Scientist: The target is an ASCH domain-containing protein from a viral metagenome, possibly just one domain of it.

Target sequence: MLIISFAWTTAALLAVDDGLDVKTCTRRSWNDDYARMFKAGTQVQGWDRSPRFKGQQVAVISLVQDAYLERTSWMPDKDYKAEGLLWMEKQGIMIRGQHPREFWEQWKAKDEIVYVVRFQVLKRLAPVGVYLPGERVI

Starting binder sequence: EDEEDELELIQLLEEVVEELKFELNKGLDEITVEEFEKKLKEMMKEGGYDDDDEELIEKLKEMFEPQKAARRRR

In silico complex, binder last:
Amino acid sequence: MLIISFAWTTAALLAVDDGLDVKTCTRRSWNDDYARMFKAGTQVQGWDRSPRFKGQQVAVISLVQDAYLERTSWMPDKDYKAEGLLWMEKQGIMIRGQHPREFWEQWKAKDEIVYVVRFQVLKRLAPVGVYLPGERVI
Amino acid sequence: EDEEDELELIQLLEEVVEELKFELNKGLDEITVEEFEKKLKEMMKEGGYDDDDEELIEKLKEMFEPQKAARRRR
């Protein structure tokens, strides 16, 4: 069974907002032979890290279409939400100290060709709270 | 294609690359083999690889170095 690791975005993958999935796509720099395995209707294991890196399976996802190529400069504005970055912004979650909007704009500026994977979450196997950044109890 | 060992190696490569791309906010072509090796060793240490799997490291470096994936389409 295929695996996708979501180390930086696992919280967004597990989150639900108003009854809807938060993260519904991801972008990967896969080679063509590997990407061809990711077809519409395929179930894929979502992991925070693979078991080889002491990770855990956190989800089962289903691809809603074949993985397809897109330039990052062409990322539609709605994908800020679909990548989970809007939710992370609302939670105050930073990416290596960078605001999700700033990360997004730099990502678009790289103008790299990547595979877009669009999916729905079938099962959540861990609570989102485990993957939230440290909380202040003060 | 149906070789489980090759599939597993590809998935490890893609996992290291993806974490590093987010961590550095770089395109694949901007990541050096030195940055890749450092991240791989870090992730292996965190995963409890105490025996220094040199064969795995060298294999993944060999898979990373050629062309880097940005030339796939065309």

Every structure and outcome we discuss is a computed prediction, with nothing measured in an assay.

Step 1 mutates the binder with p.Glu8Ala, p.Phe22Glu, p.Arg72Ser and p.Arg73Asn. In its first helix, Glu8 forms a salt bridge with target Arg52, and Phe22 rests against target Trp8, Thr9 and Phe103. Neither arginine has a steady contact. How does predicted affinity respond?

Colleague: It drops sharply, and the variant cannot be placed with confidence. Losing a salt bridge or putting charge against aromatic rings could each be responsible. The starting design remains the reference.

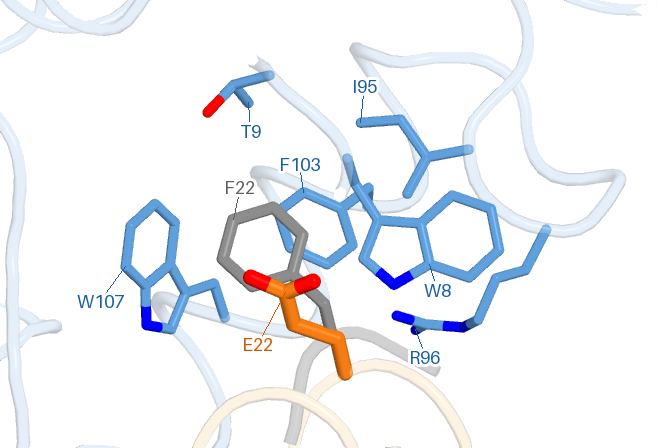
Binder p.Phe22Glu near target Trp8, Thr9 and Phe103, with the old side chain gray, the new one orange and target residues blue. Here and below, any dashes link polar atoms that lie close in one sampled model; only those that persist from model to model count as bonds in the text.

Scientist: Step 2 combines p.Glu8Arg, p.Glu18Met and p.Glu46Gly. These glutamates pair with target Arg52, Arg28 and Arg49, respectively. Is modelled binding tighter or looser?

Colleague: Much looser, with no dependable placement. The binder probably needs acids facing these arginines, though the mutations share the blame.

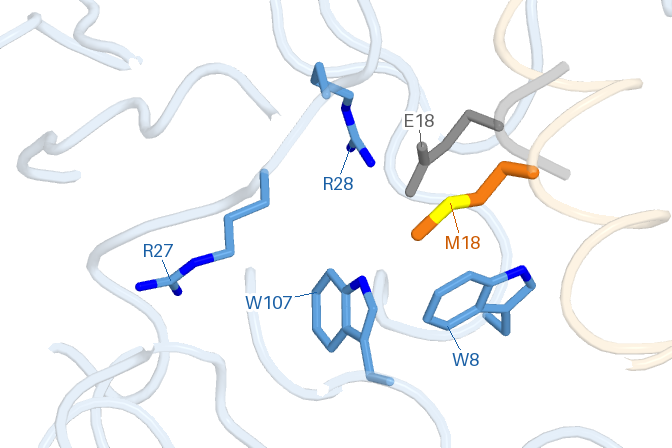
Binder p.Glu18Met near target Trp8, Arg27, Arg28 and Trp107.

Scientist: Step 3 has p.Glu8Asp, p.Glu30Gln and p.Arg72Gln. Glu8 pairs with target Arg52 and the loop residue Glu30 with target Lys110, while Arg72 has no regular partner. Is this a predicted gain in affinity?

Colleague: No, predicted affinity falls. Asp8 keeps its salt bridge, but Gln30 only grazes target Lys110, and binder Glu19 loses target Ala7 and Arg49. The missing charge pairs may explain it.

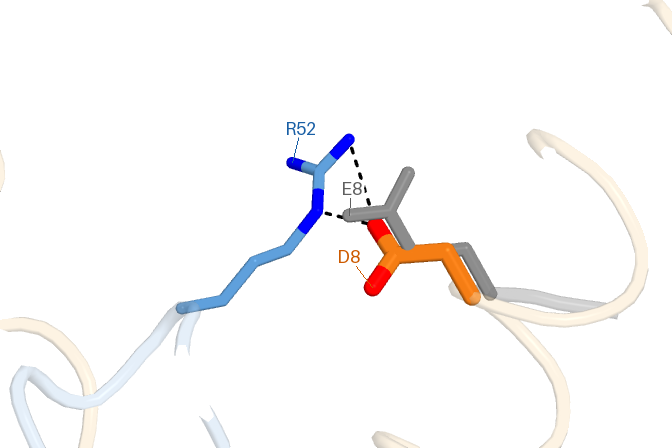
Binder p.Glu8Asp beside target Arg52.

Scientist: Step 4 is p.Phe22Glu alone, replacing the ring that meets target Trp8, Thr9 and Phe103. Would that be expected to hurt binding?

Colleague: Yes, it's predicted to hurt badly, leaving no reliable pose. This largely aromatic patch probably cannot compensate a carboxylate for losing its water. The mutation could account for step 1 by itself.

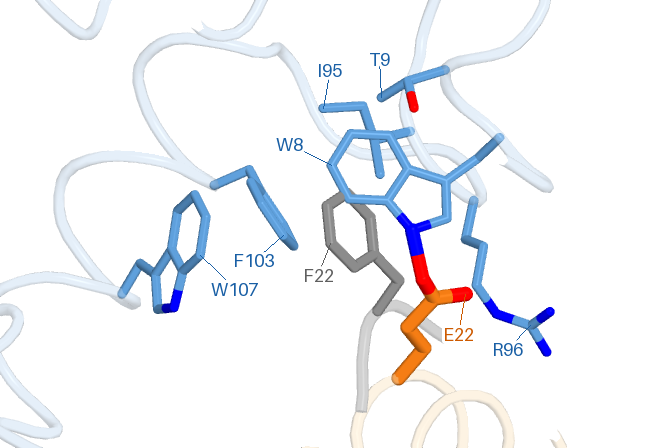
Binder p.Phe22Glu near target Trp8, Thr9, Ile95 and Phe103.

Scientist: Step 5 is p.Glu15Met. Glu15 lies against target Ser5, Arg49, Ser50 and Phe53, hydrogen bonding to both the side chain and backbone of Ser50. Is the variant predicted to be stronger or weaker?

Colleague: Weaker in the prediction. Met15 still reaches target Ser5, Arg49 and Ser50, but the hydrogen bonds and the Phe53 contact go. Filling the space seems insufficient without oxygens to accept those bonds.

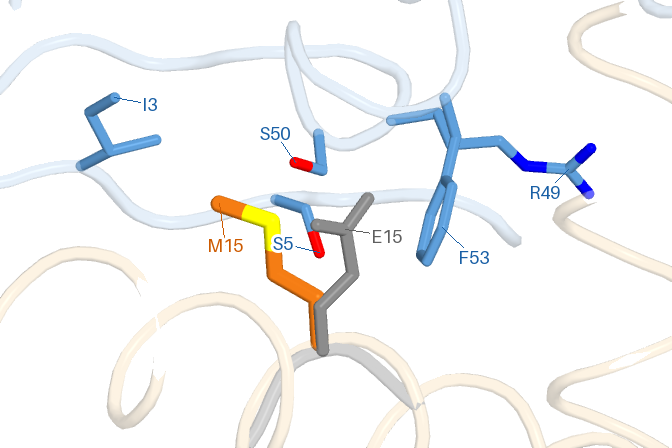
Binder p.Glu15Met among target Ser5, Arg49, Ser50 and Phe53.

Scientist: Step 6 brings p.Gln11Asn, p.Glu15Gln, p.Lys21Glu and p.Met44Phe. Gln11 touches target Tyr34, Glu15 bonds to target Ser50, and Met44 brushes target Phe53. Lys21 hydrogen bonds to target Ser29 and pairs with target Glu112. What is this likely to do to binding?

Colleague: Likely diminish it greatly, as no convincing complex emerges. Placing an acid opposite target Glu112 is one suspect, and neutralizing binder position 15 is another.

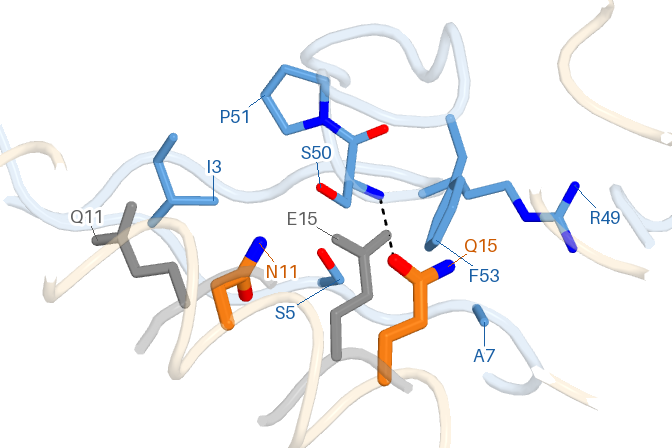
Binder p.Glu15Gln and p.Gln11Asn near target Ile3, Ser5, Arg49 and Ser50.

Scientist: Step 7 makes p.Glu23Phe, p.Glu30Arg, p.Tyr49Asn and p.Leu56Met. Glu23 touches target Trp8 and pairs with target Arg96, and Glu30 pairs with target Lys110. Tyr49 leans on target Arg52, which Leu56 only skims. How would you evaluate the predicted effect on affinity?

Colleague: Computed affinity decreases steeply, and the pose is uncertain. Removing acids that face positive side chains is plausibly costly, especially when one becomes arginine, but no mutation is isolated.

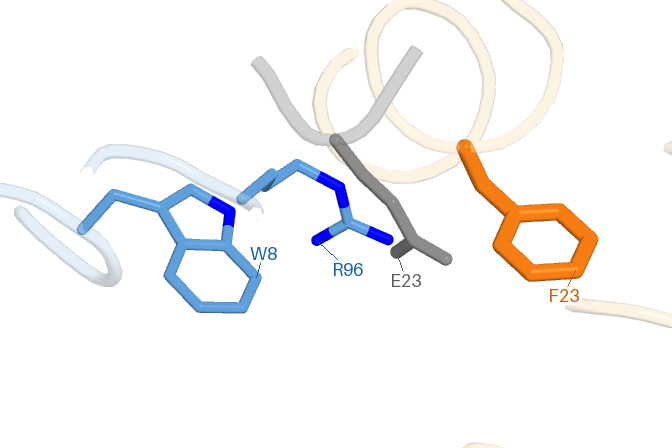
Binder p.Glu23Phe beside target Trp8 and Arg96.

Scientist: Step 8 is p.Glu1Asp, p.Glu18Arg and p.Arg72Glu. Of the old residues, only Glu18 has a steady partner, target Arg28. Does the model have it binding more tightly or more loosely?

Colleague: Far more loosely, without a trustworthy pose. Repulsion between binder Arg18 and target Arg28 is the natural inference. The reference is still the starting design.

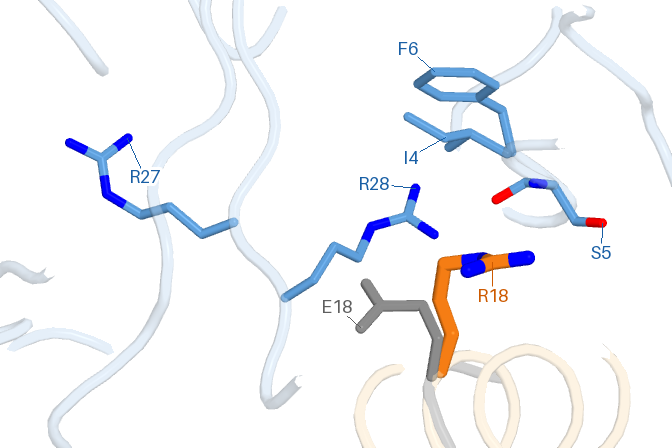
Binder p.Glu18Arg, with the variant laid onto the earlier design's pose, near target Ser5, Arg27 and Arg28.

Scientist: Step 9 is p.Phe22Val, again at the ring against target Trp8, Thr9 and Phe103. Does it raise predicted affinity?

Colleague: Yes, predicted affinity improves, and this becomes the reference. Val22 keeps target Trp8 and Phe103 while giving up Thr9, and binder Asn25 gains a backbone hydrogen bond with target Lys110. A smaller side chain that stays nonpolar may let the neighboring loop settle better.

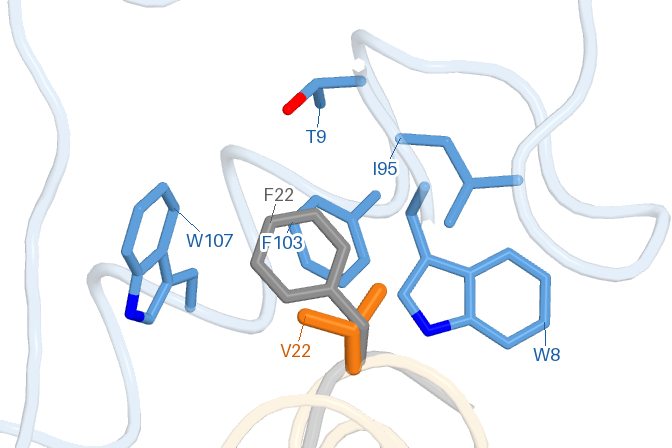
Binder p.Phe22Val near target Trp8, Thr9 and Phe103.

Scientist: Step 10 adds p.Glu14Asp, p.Lys26Leu and p.Ala70Glu. Glu14 lies against target Trp30 and Tyr34, Lys26 grazes target Lys110, and Ala70 has no lasting contact. Should we expect these to hurt binding?

Colleague: Yes, they're predicted to hurt. Asp14 pairs with target Arg28 and hydrogen bonds to Trp30 but leaves Tyr34, while Leu26 and Glu70 contribute little contact. Binder Glu15 gains a bond to target Ser5, and Glu19 loses its backbone bond with target Trp8. These trades don't clearly explain the decline.

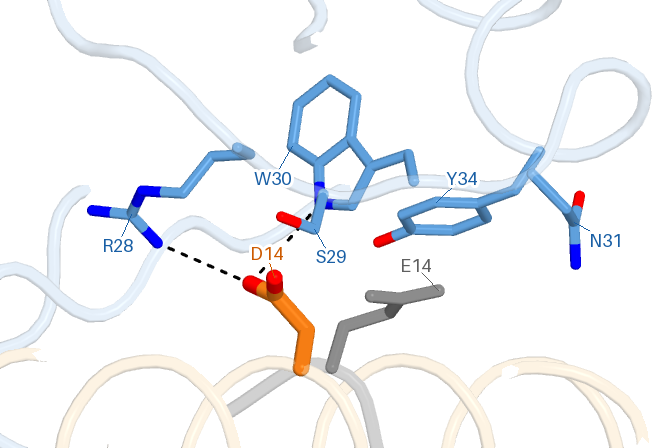
Binder p.Glu14Asp near target Arg28, Trp30 and Tyr34.

Scientist: Step 11 tries p.Ile10Met, p.Leu12Ile, p.Glu19Asp and p.Lys26Leu. Ile10 touches target Tyr34, Leu12 meets target Arg52 and Phe53, and Lys26 skims target Lys110. Glu19 contacts target Ala7 and Trp8 and pairs with Arg49. Is that a stronger or weaker binder in the model?

Colleague: Weaker, as modelled. Met10, Ile12 and Leu26 keep the same partners, and Asp19 retains target Trp8 and Arg49. However, binder Leu7 loses target Tyr34, and binder Asn25 loses target Gln98 and Phe103, suggesting a poorer fit at both ends of the helix.

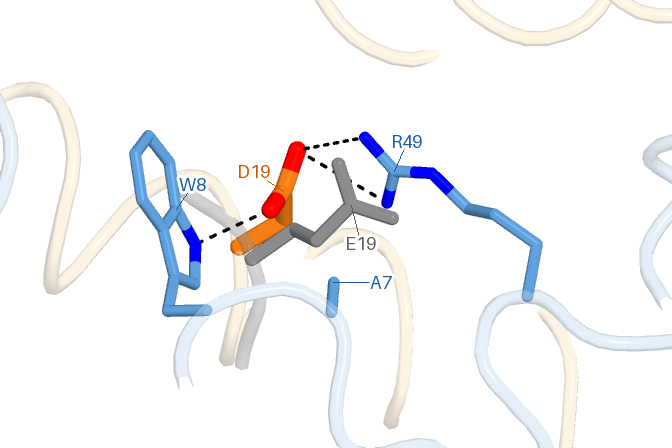
Binder p.Glu19Asp near target Ala7, Trp8 and Arg49.

Scientist: Step 12 is p.Gln11Tyr alone, where the glutamine touches target Tyr34. What is its likely effect on binding?

Colleague: It is likely to weaken it greatly. Tyr11 keeps target Tyr34, reaches Leu2 and Ile3, and hydrogen bonds to the Ile3 backbone. Yet binder Glu14 loses target Tyr34, and binder Glu19 gives up target Ala7 and its backbone bond with Trp8 while gaining a salt bridge to Arg96. The ring may shift the helix in this setting, though the contacts hardly explain so large a drop.

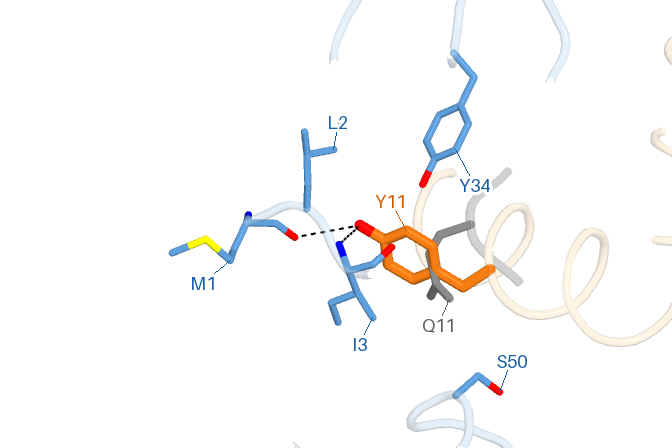
Binder p.Gln11Tyr near target Leu2, Ile3 and Tyr34.

Scientist: Step 13 is p.Glu18Gly. In the current reference, Glu18 lies against target Arg28. What happens to computed affinity?

Colleague: Predicted affinity decreases sharply. Gly18 merely brushes target Trp8, and binder Glu19, Lys21 and Asn25 lose contacts too. Glycine may loosen the helix, but since methionine and arginine here also came with large losses, an acid near target Arg28 probably matters.

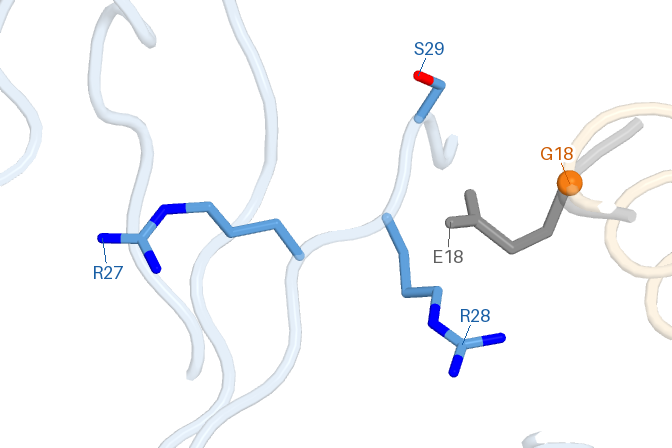
Binder p.Glu18Gly near target Arg27, Arg28 and Ser29.

Scientist: Step 14 combines p.Ile10Tyr, p.Gln11Tyr, p.Glu15Asp and p.Gly47Ala. Ile10 and Gln11 touch target Tyr34, Glu15 bonds to target Ser50, and Gly47, in the second helix, grazes target Phe53 and Lys54. Is predicted binding tighter or looser?

Colleague: Tighter in the prediction, so all these mutations enter the reference. Both tyrosines touch target Tyr34, with Tyr10 hydrogen bonding to target Asn31 and Tyr11 to the target's Ile3 backbone. Asp15 bonds to target Ser5 as well as Ser50, and Ala47 rests on target Phe53. Since Tyr11 fared badly alone, its value seems to depend on its companions. The shorter acid might help accommodate it, but no variant tests that pair alone.

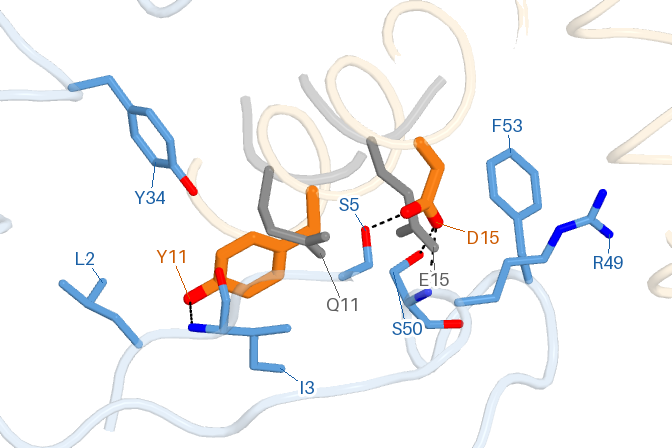
Binder p.Glu15Asp and p.Gln11Tyr near target Ile3, Ser5, Tyr34 and Ser50.

Scientist: Step 15 has p.Glu19Asp, p.Val22Leu and p.Ala70Glu. Glu19 now touches target Ala7 and pairs with Arg49 and Arg136. Val22 meets target Trp8, Arg96 and Phe103, and Ala70, in the third helix, has no steady partner. Is that a gain in modelled affinity?

Colleague: Yes, modelled affinity rises, making this the reference. Asp19 keeps only target Arg49, and Leu22 keeps target Trp8 and Arg96. Glu70 reaches target Asn31 and bonds to the Asp32 backbone, despite the nearby like charge, while binder Gln67 gains target Trp30. Closer engagement of the third helix may be the benefit. Asp19 and Glu70 each appeared in weaker variants earlier, so context probably matters.

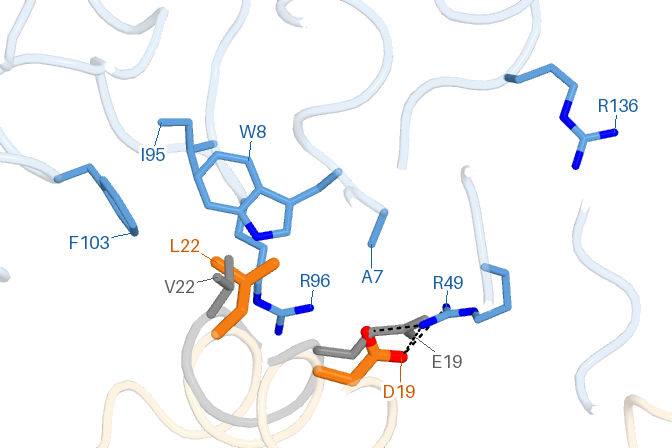
Binder p.Val22Leu and p.Glu19Asp near target Trp8, Arg49, Arg96 and Phe103.

Scientist: Step 16 makes p.Glu8Asp, p.Lys21Tyr, p.Leu22Tyr and p.Arg71Lys. Glu8 pairs with target Arg52, Lys21 engages target Ser29 and Glu112, and Leu22 touches target Trp8 and Arg96. Arg71 pairs with target Asp32 and bonds to the Trp30 backbone. Would you predict harm to binding?

Colleague: Yes, it's predicted to suffer. Tyr21 contacts target Trp107, Lys110 and Glu112, Tyr22 meets target Trp8, Ile95 and Phe103, and Lys71 bonds to the target's Ile113 backbone. But the salt bridges at binder positions 8, 21 and 71 disappear, as do binder Glu14's bonds to target Ser5. The added aromatic contact apparently doesn't compensate.

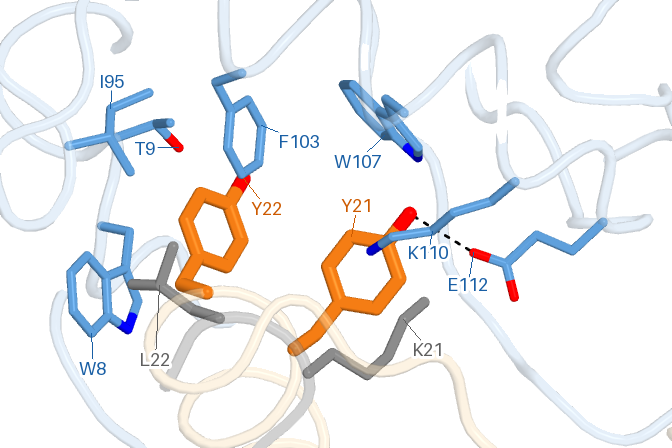
Binder p.Leu22Tyr and p.Lys21Tyr near target Trp8, Phe103, Trp107 and Glu112.

Scientist: Step 17 is p.Glu14Ala, p.Lys26Tyr, p.Leu40Ile and p.Glu70Val. Glu14 hydrogen bonds to target Ser5 and Trp30 and pairs with Arg28, and Glu70 contacts target Asn31 and Asp32. Lys26 and Leu40 just brush target Lys110 and Phe53, respectively. Stronger or weaker, as predicted?

Colleague: Much weaker in the model, with no credible pose. Losing the polar network around binder Glu14 is the likeliest cause, although the other mutations may contribute.

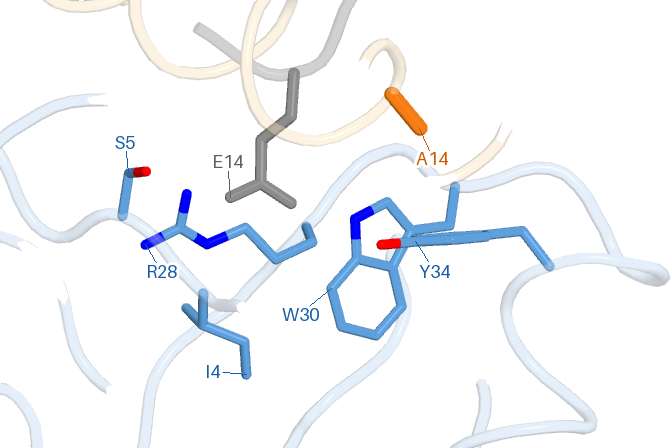
Binder p.Glu14Ala near target Ser5, Arg28 and Trp30.

Scientist: Which design comes out best overall?

Colleague: The one from step 15, carrying p.Ile10Tyr, p.Gln11Tyr, p.Glu15Asp, p.Glu19Asp, p.Phe22Leu, p.Gly47Ala and p.Ala70Glu relative to the start. It is predicted to bind far better than the starting design, with a confidently modelled interface.

Final binder sequence: EDEEDELELYYLLEDVVEDLKLELNKGLDEITVEEFEKKLKEMMKEAGYDDDDEELIEKLKEMFEPQKAERRRR

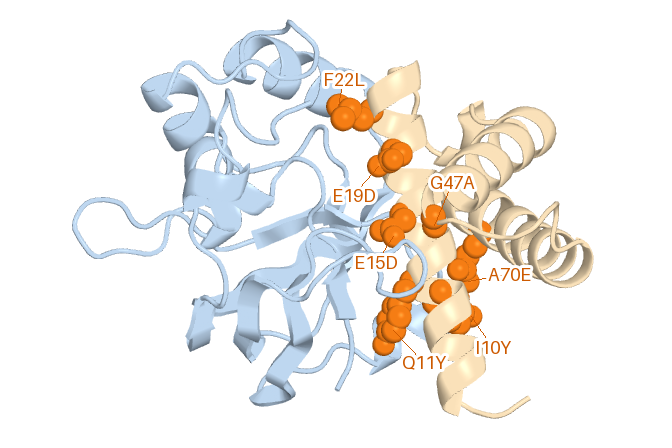
The whole final complex, with the target pale blue, the binder pale orange and side chains that differ from the start as orange spheres.

Scientist: So what does this target want from a binder?

Colleague: The predictions favor an acid-rich first helix: binder Glu8 facing target Arg52, Glu14 and Glu18 by target Arg28, Asp15 bonding to target Ser5 and Ser50, and Asp19 pairing with target Arg49. They favor a modest aliphatic side chain, valine or leucine, at binder position 22 against target Trp8. Binder Leu12, Val16, Met43 and Ala47 supply nonpolar cover for target Phe53. Tyrosines at binder positions 10 and 11 suit the area around target Tyr34, with support only as part of a combination. Positive charge fits where the target is acidic, with binder Lys21 opposite Glu112 and Arg71 opposite Asp32.

The clearest things to avoid in the binder are glutamate at 22, methionine at 15, glycine at 18 and tyrosine at 11 introduced alone. Combined mutations also argue against reversing paired charges or trading salt bridges for bulk.